The nanobody covers a patch of strands and adjoining loops on pyrimidine/purine nucleoside phosphorylase from Halothiobacillus, a surface that mixes charged and greasy side chains. All structures here are computed, and every verdict on binding is a prediction with no experiment behind it.

Target: MAITHNSYFDGAVQSLAFDFGNAGATVGVLAPGDHVFNLKARETMTVVAGKMFVTINDMAEFPAAAGTTFDAPEGCTLRMRCDVDTAYLCEFH

Starting nanobody: QVQLVESGGGLVQVGGSLRLSCVVSGSISSINTIGWYRQAPGKRREMVADIFSYGYPDYAGSVKGRFTISRDNAKKTSYLQMNNVKPEDTGVYYCRLTGSGLYWGQGTQVTVSS

A model of the two together, with the target as the first chain:
Amino acid sequence: MAITHNSYFDGAVQSLAFDFGNAGATVGVLAPGDHVFNLKARETMTVVAGKMFVTINDMAEFPAAAGTTFDAPEGCTLRMRCDVDTAYLCEFH
Amino acid sequence: QVQLVESGGGLVQVGGSLRLSCVVSGSISSINTIGWYRQAPGKRREMVADIFSYGYPDYAGSVKGRFTISRDNAKKTSYLQMNNVKPEDTGVYYCRLTGSGLYWGQGTQVTVSS
Repeated sequence: MAITHNSYFDGAVQSLAFDFGNAGATVGVLAPGDHVFNLKARETMTVVAGKMFVTINDMAEFPAAAGTTFDAPEGCTLRMRCDVDTAYLCEFH
Repeated sequence: QVQLVESGGGLVQVGGSLRLSCVVSGSISSINTIGWYRQAPGKRREMVADIFSYGYPDYAGSVKGRFTISRDNAKKTSYLQMNNVKPEDTGVYYCRLTGSGLYWGQGTQVTVSS
């Protein structure tokens, strides 16, 4: 399988998809901004560099600095806000 | 040094019930989810249920309607109530915690017998 490049929000979020774990993974970068995704599958997110502020559906926003791992359930609205470029690993389930 | 300690595993008859507990000990600066995964011999570890810090549960399709996850934040404890158990529920059940790190328990055996 070739590595797939994805680009969102006019290039503000970019990722590379690769074969990993059960259902694949992406590594990506968020530019500063407020980025909203509607998830089709459960995801496990790890922040690699930078920091984001995460909102899952209508739950309270929480900070996710580098090293933070969080789960996002299937079908949720995932909001990721950051003030600096932020790199992540996303594993799909 | 964070530790997750599971308890409540054992032998249970088909159609029966079992309650698993997971106690979090040690210092952790933040908790995002606490939940349960399981692994049967020769199979991959799979998600069973987890619950976010403010009470949002998520379940694998195979256990919806039969298993219930809950948490007691004051006791730093997660519970998995397993009802109407089936042979396919047999496996080692692992507590998992996410947040300022990713942590796993040592596992507790659940065996469903006829």

Numbering is sequential along each chain, not by antibody convention. Replacements are always in the nanobody, and each variant is built from and compared with the running best, initially the starting design.

Is predicted binding impaired by Y54F, D58E and T98G? In CDR2, Tyr54 has no steady partner and Asp58 forms a salt bridge with target Arg42; in CDR3, Thr98 rests against target Thr69.

Result: Yes, impaired. No reliable pose emerges. Glutamate may overshoot Arg42, and glycine removes a contacting side chain.

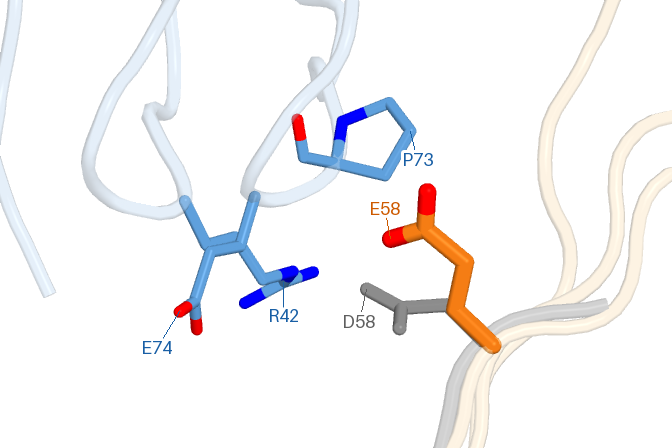
D58E overlaid on the earlier pose near target Arg42, Pro73 and Glu74, with the old side chain gray, the new orange and the target blue. Dashes in these pictures mark polar contacts in a single prediction; the description keeps to bonds found in a majority of the models.

Would the N32Y, Y56F, T98S variant be expected to bind less well than the running best? Asn32 in CDR1 touches target Phe70 and hydrogen-bonds to the Asp71 backbone. Tyr56 in CDR2 meets target Met59, and Thr98 meets Thr69.

Result: Yes, less well, with uncertain placement. Tyrosine may be too bulky at 32, while serine lacks threonine's methyl for packing.

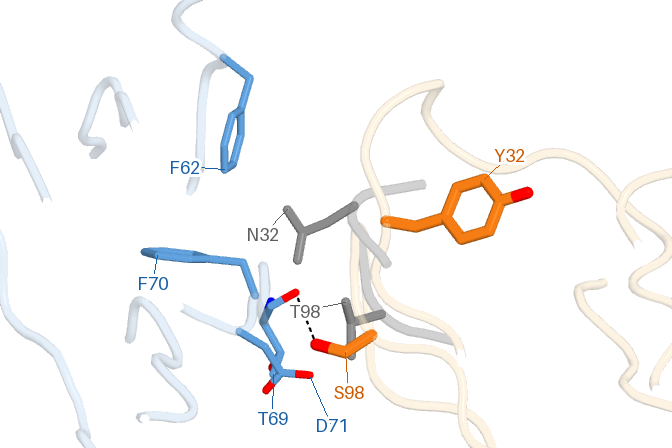
T98S and N32Y beside target Phe62, Thr69, Phe70 and Asp71.

Which tag fits the prediction for N32A, R96D and G99L: better, worse or tie? Asn32 contacts target Phe70 and Asp71. In CDR3, Arg96 forms a salt bridge with target Asp71 near the like-charged Arg42, and Gly99 hydrogen-bonds to Thr69, backbone to backbone.

Result: Worse, with no dependable pose. Aspartate at 96 probably turns attraction to Asp71 into repulsion.

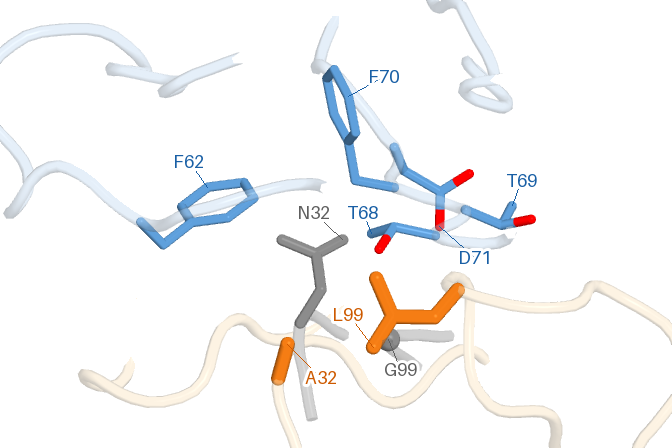
N32A and G99L overlaid on the earlier pose, by target Phe62 and Thr68 through Asp71.

With R96K and S100R, does the modelled binder become less sticky? Arg96 pairs with target Asp71, and Ser100 in CDR3 grazes target Gly67.

Result: Yes, less sticky, and its position is unclear. Lysine keeps the charge but may miss arginine's forked hydrogen bonding; alternatively, Arg100 may crowd the loop.

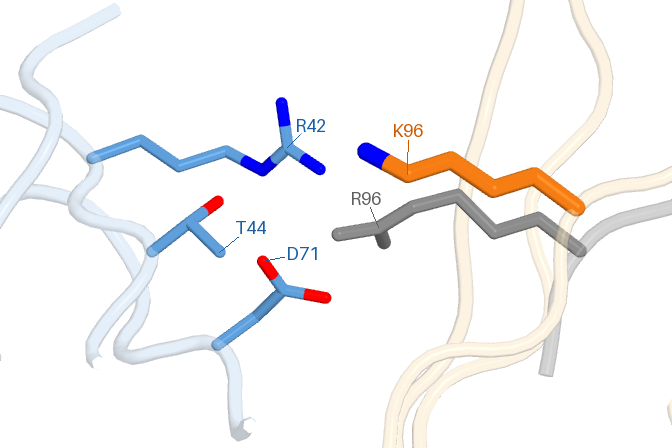
R96K among target Arg42, Thr44 and Asp71.

How do R96Q and G101E affect predicted affinity? Arg96 bridges to target Asp71, while Gly101 in CDR3 brushes target Gly67.

Result: Affinity decreases in the model, which settles on no pose. Neutral glutamine cannot form the salt bridge, a plausible cause.

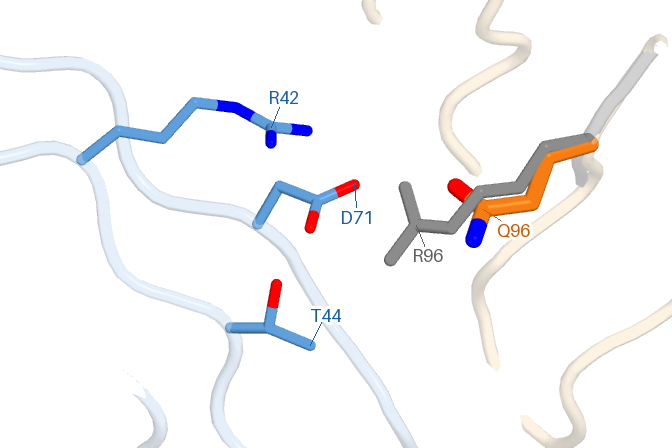
R96Q overlaid on the earlier pose, near target Arg42, Thr44 and Asp71.

Do T33K, Y56L, R96S and G101D improve predicted binding, or are they a liability? Thr33 in CDR1 hydrogen-bonds to target Asp71, which Arg96 also holds. Tyr56 touches target Met59, and Gly101 skims Gly67.

Result: Together they are a liability, leaving the docking uncertain. Serine gives up the salt bridge, and Lys33 may be repelled by target Arg42.

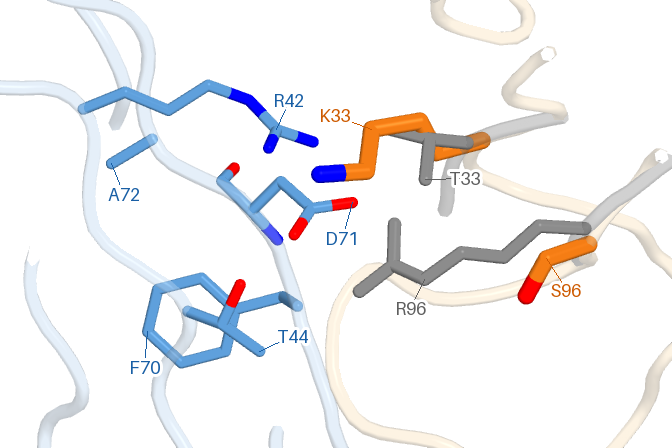
R96S and T33K overlaid on the earlier pose, with target Arg42, Thr44, Phe70, Asp71 and Ala72.

Is computed binding impaired by T33V, D50K, R96L and G99P? Thr33 and Arg96 engage target Asp71, and Gly99 bonds to Thr69. Asp50 in CDR2 pairs with target Arg42 but lies close to the like-charged Asp71.

Result: Yes, impaired, with no trustworthy pose. Valine and leucine cannot replace the polar bonds, lysine may repel Arg42, and proline has no backbone NH to donate.

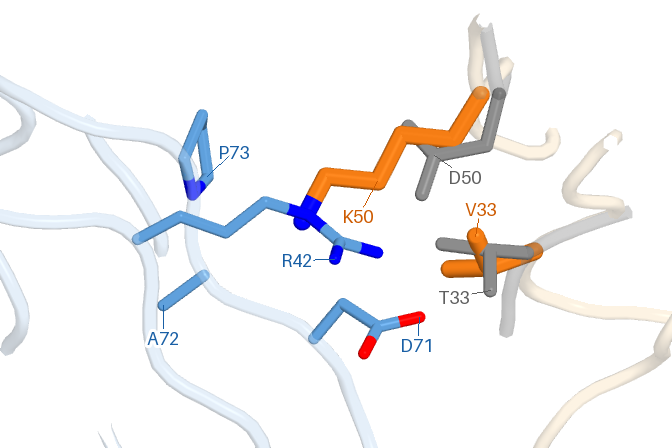
D50K and T33V overlaid on the earlier pose, by target Arg42, Asp71, Ala72 and Pro73.

Would the N32H, D50M, Y56H, G99L variant be expected to bind less well? On the target, Asn32 contacts Phe70 and Asp71, Asp50 pairs with Arg42, Tyr56 meets Met59, and Gly99 bonds to Thr69.

Result: Yes, less well, and no clear pose forms. Methionine drops a salt bridge without freeing space, and leucine may distort CDR3.

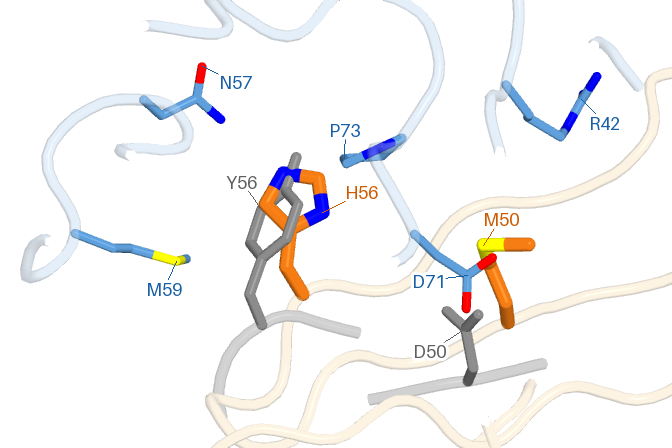
D50M and Y56H near target Arg42, Asn57, Met59, Asp71 and Pro73.

Is the prediction for Y54F, Y56E and S100G better, worse or a tie? Tyr54 lacks a steady partner, Tyr56 lies against target Met59, and Ser100 grazes target Gly67.

Result: Better, and this becomes the running best. Phe54 takes over target Met59 as Glu56 loses contact, and Gly100 adds a backbone hydrogen bond to target Thr69. Ile31 now reaches target Phe62, though Asn32 loses its contacts and Thr33 its hydrogen bond. Greasy packing and closer backbone pairing plausibly outweigh those losses.

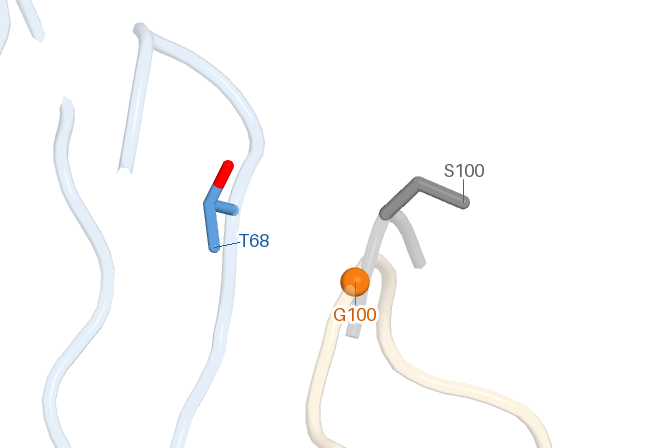
S100G beside target Thr68.

With T33N, D58E and T98G, does the modelled binder become less sticky? Thr33 rests on target Asp71, Asp58 now only brushes Arg42, and Thr98 touches Thr69 and hydrogen-bonds to Asp71.

Result: Yes, far less sticky, with no reliable pose. D58E and T98G again lose in combination; stripping Thr98 of its side chain seems the likelier cost.

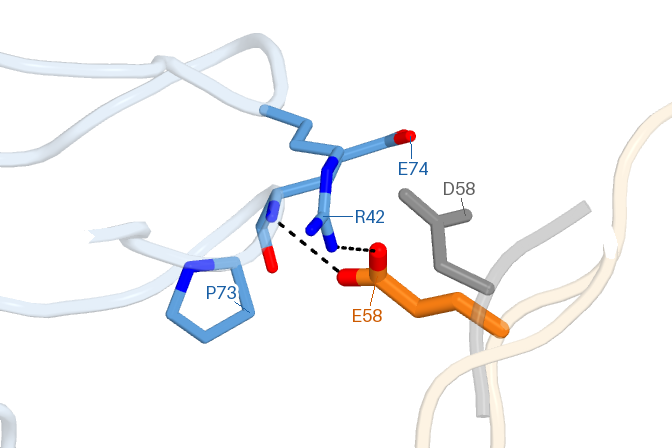
D58E near target Arg42, Pro73 and Glu74.

What do T33D, D50G, E56I and L102M do to predicted affinity? Thr33 touches target Asp71, and Asp50 pairs with Arg42 while close to Asp71. Glu56 has no steady partner, and Leu102 in CDR3 meets target Thr69.

Result: Predicted affinity increases greatly, and all four are carried forward. Asp33 takes over the salt bridge to target Arg42, though it too sits near Asp71. Ile56 nestles against target Met59 and Pro73, and Met102 keeps the Thr69 contact. In the framework, Met47 reaches target His93 and Lys64 pairs with Glu74, while Tyr37 loses its hydrogen bond to Arg42. Moving the acid and clearing space at 50 may let the surfaces fit more closely.

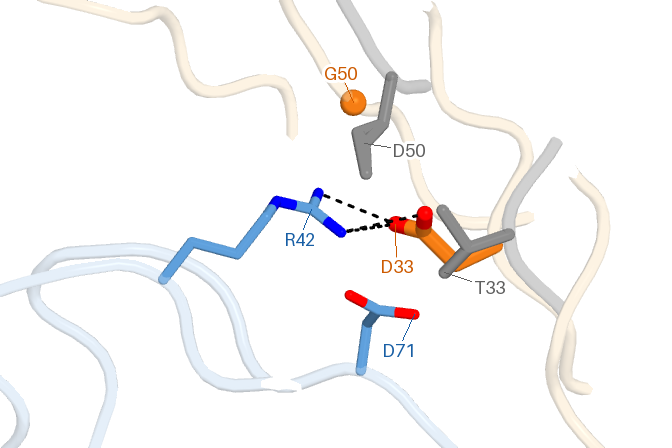
T33D and D50G with target Arg42 and Asp71.

Do I31L and F52M improve predicted binding, or are they a liability? Ile31 in CDR1 touches target Phe62, and Phe52 in CDR2 spreads across target Ile56, Met59, Asp71, Ala72 and Pro73.

Result: They improve it, giving a new running best. Leu31 stays on target Phe62, and Met52 keeps only Pro73. The contacts do not explain the gain, though flexible methionine may fit with less strain.

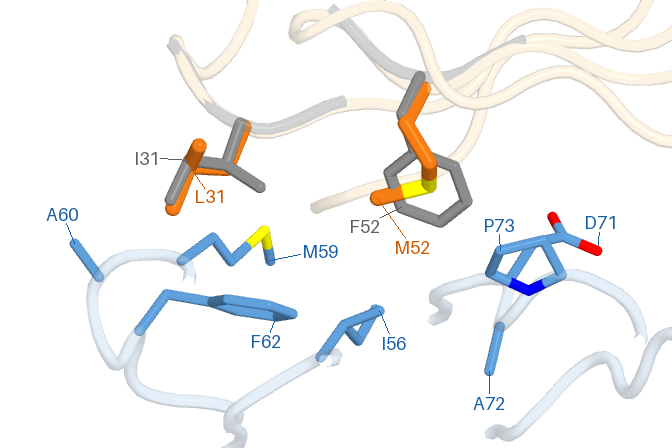
F52M and I31L among target Ile56, Met59, Ala60, Phe62, Asp71, Ala72 and Pro73.

Is predicted binding impaired by L31Y, G50L, Y59N and G99Y? Leu31 touches target Phe62 and Gly99 bonds to Thr69. In CDR2, Gly50 and Tyr59 lightly brush target Arg42 and Glu74, respectively.

Result: Yes, severely impaired, with placement uncertain. Large side chains at both former glycines may hold the surfaces apart.

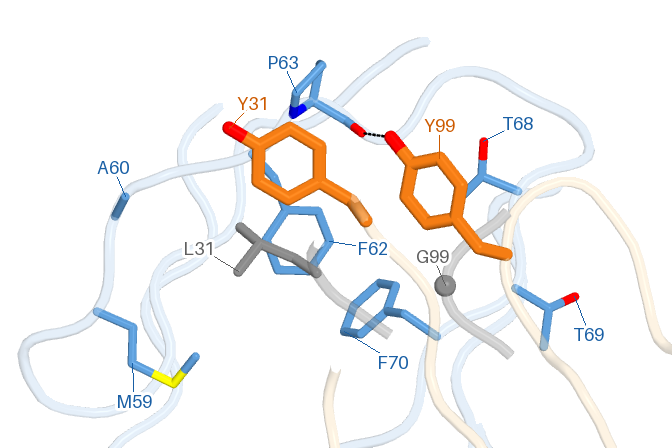
G99Y and L31Y near target Met59, Ala60, Phe62, Pro63 and Thr68 through Phe70.

Would the D33S, G50D, M52F, M102L variant be expected to bind less well? Asp33 pairs with target Arg42, which Gly50 grazes. Met52 touches target Pro73, and Met102 touches Thr69.

Result: Yes, far less well. Ser33 only rests on target Asp71, Asp50 resumes the Arg42 salt bridge, Phe52 broadens its contact, and Leu102 keeps Thr69. However, Arg96 again sits near the like-charged target Arg42, Met47 loses His93, and Asp58 loses Pro73 and its backbone bond to Glu74. This suggests the acid serves better at 33 than at 50, although the other replacements may contribute.

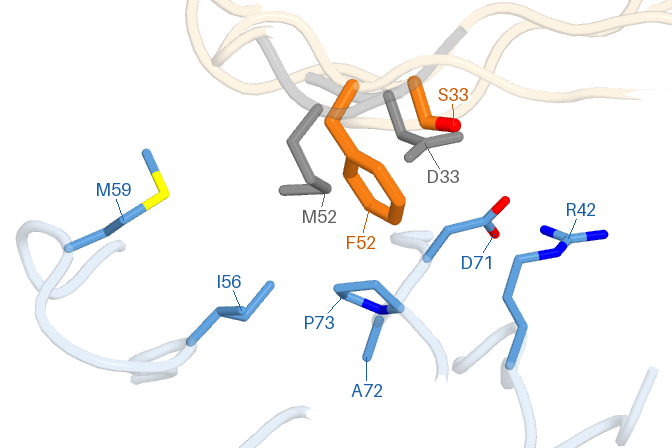
M52F and D33S with target Arg42, Ile56, Met59, Asp71, Ala72 and Pro73.

Which tag suits the prediction for Y59D, R96K and G101A: better, worse or tie? Tyr59 skims target Glu74, and Gly101 skims Thr69. Arg96 pairs with target Asp71 and now hydrogen-bonds to Thr44.

Result: Worse by a wide margin, without a dependable pose. Lysine probably cannot serve both of arginine's partners, and Asp59 may repel target Glu74.

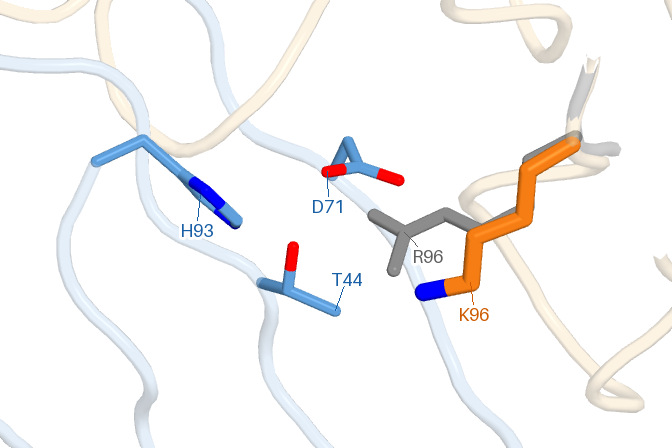
R96K overlaid on the earlier pose, near target Thr44, Asp71 and His93.

With L31I, F54Y and D58Y, does the modelled binder become less sticky? Leu31 meets target Phe62 and Phe54 meets Met59. Asp58 pairs with target Arg42, touches Pro73 and hydrogen-bonds to the Glu74 backbone.

Result: Yes, much less sticky, and the pose is unresolved. Ile31 and Tyr54 were tolerated earlier, so suspicion falls on trading the compact acid at 58 for a neutral ring.

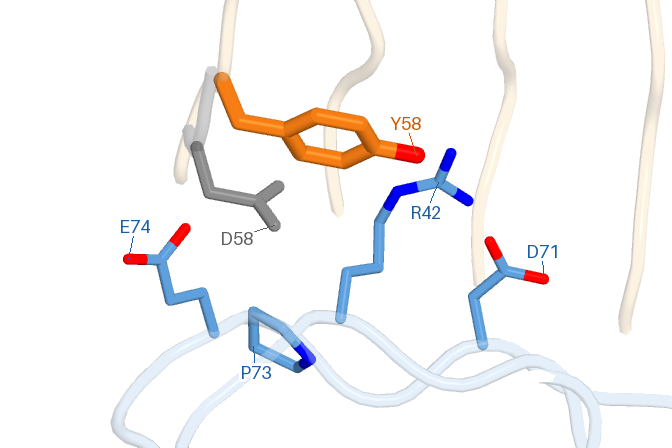
D58Y beside target Arg42, Asp71, Pro73 and Glu74.

How do F54H, G99D and G100Y affect predicted affinity? Phe54 lies against target Met59, and both glycines hydrogen-bond to the backbone of target Thr69.

Result: Predicted affinity drops sharply, with no clear docking. Side chains may disrupt the backbone pairing, and polar histidine is probably a poorer partner for methionine.

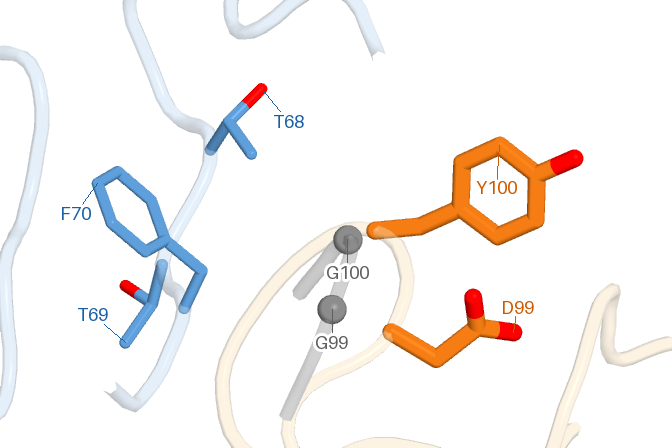
G100Y and G99D overlaid on the earlier pose, along target Thr68, Thr69 and Phe70.

Do L31E, F54Y and Y59R improve predicted binding, or are they a liability? Leu31 touches target Phe62, Phe54 touches Met59, and Tyr59 grazes Glu74.

Result: They are a major liability, and no reliable pose appears. Glutamate and tyrosine's hydroxyl likely bring unwelcome polarity to a greasy patch.

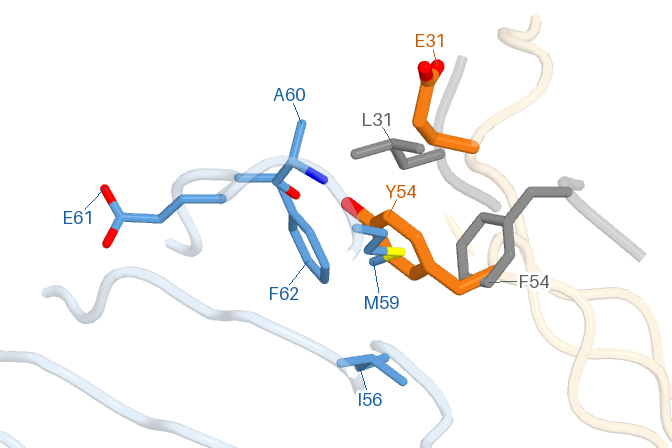
F54Y and L31E overlaid on the earlier pose, by target Ile56 and Met59 through Phe62.

The overall best is the variant that adds I31L and F52M, retaining T33D, D50G, Y54F, Ile56, S100G and L102M. Its modelled interface is confident, and it is predicted to bind far better than the start.

Final nanobody: QVQLVESGGGLVQVGGSLRLSCVVSGSISSLNDIGWYRQAPGKRREMVAGIMSFGIPDYAGSVKGRFTISRDNAKKTSYLQMNNVKPEDTGVYYCRLTGGGMYWGQGTQVTVSS

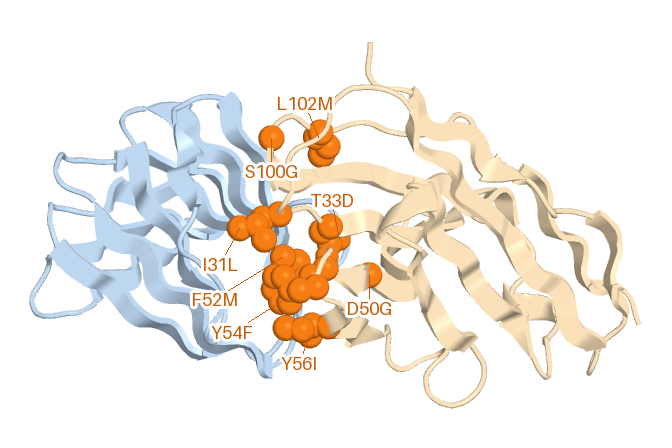
The whole final complex, with the target pale blue, the nanobody pale orange and side chains that differ from the start as orange spheres.

Since no replacement is tested alone, the lessons for individual positions are inferences. The predictions favor matching the target's charges: nanobody Asp33 and Asp58 for Arg42, Arg96 for Asp71 and Thr44, and Lys64 for Glu74, with tiny Gly50 leaving room. Along the target strand from Thr69 to Asp71, they favor Thr98, backbone hydrogen bonds from Gly99 and Gly100, and Met102 alongside. Greasy side chains complete the interface: Leu31 on target Phe62, Phe54 on Met59, Met52 on Pro73 and Met47 on His93.

The predictions disfavor replacing Arg96, even with lysine, enlarging Asp58, shrinking Thr98, adding bulk at 50, 99 or 100, moving the acid from 33 back to 50, and putting polar groups at 31 or 54.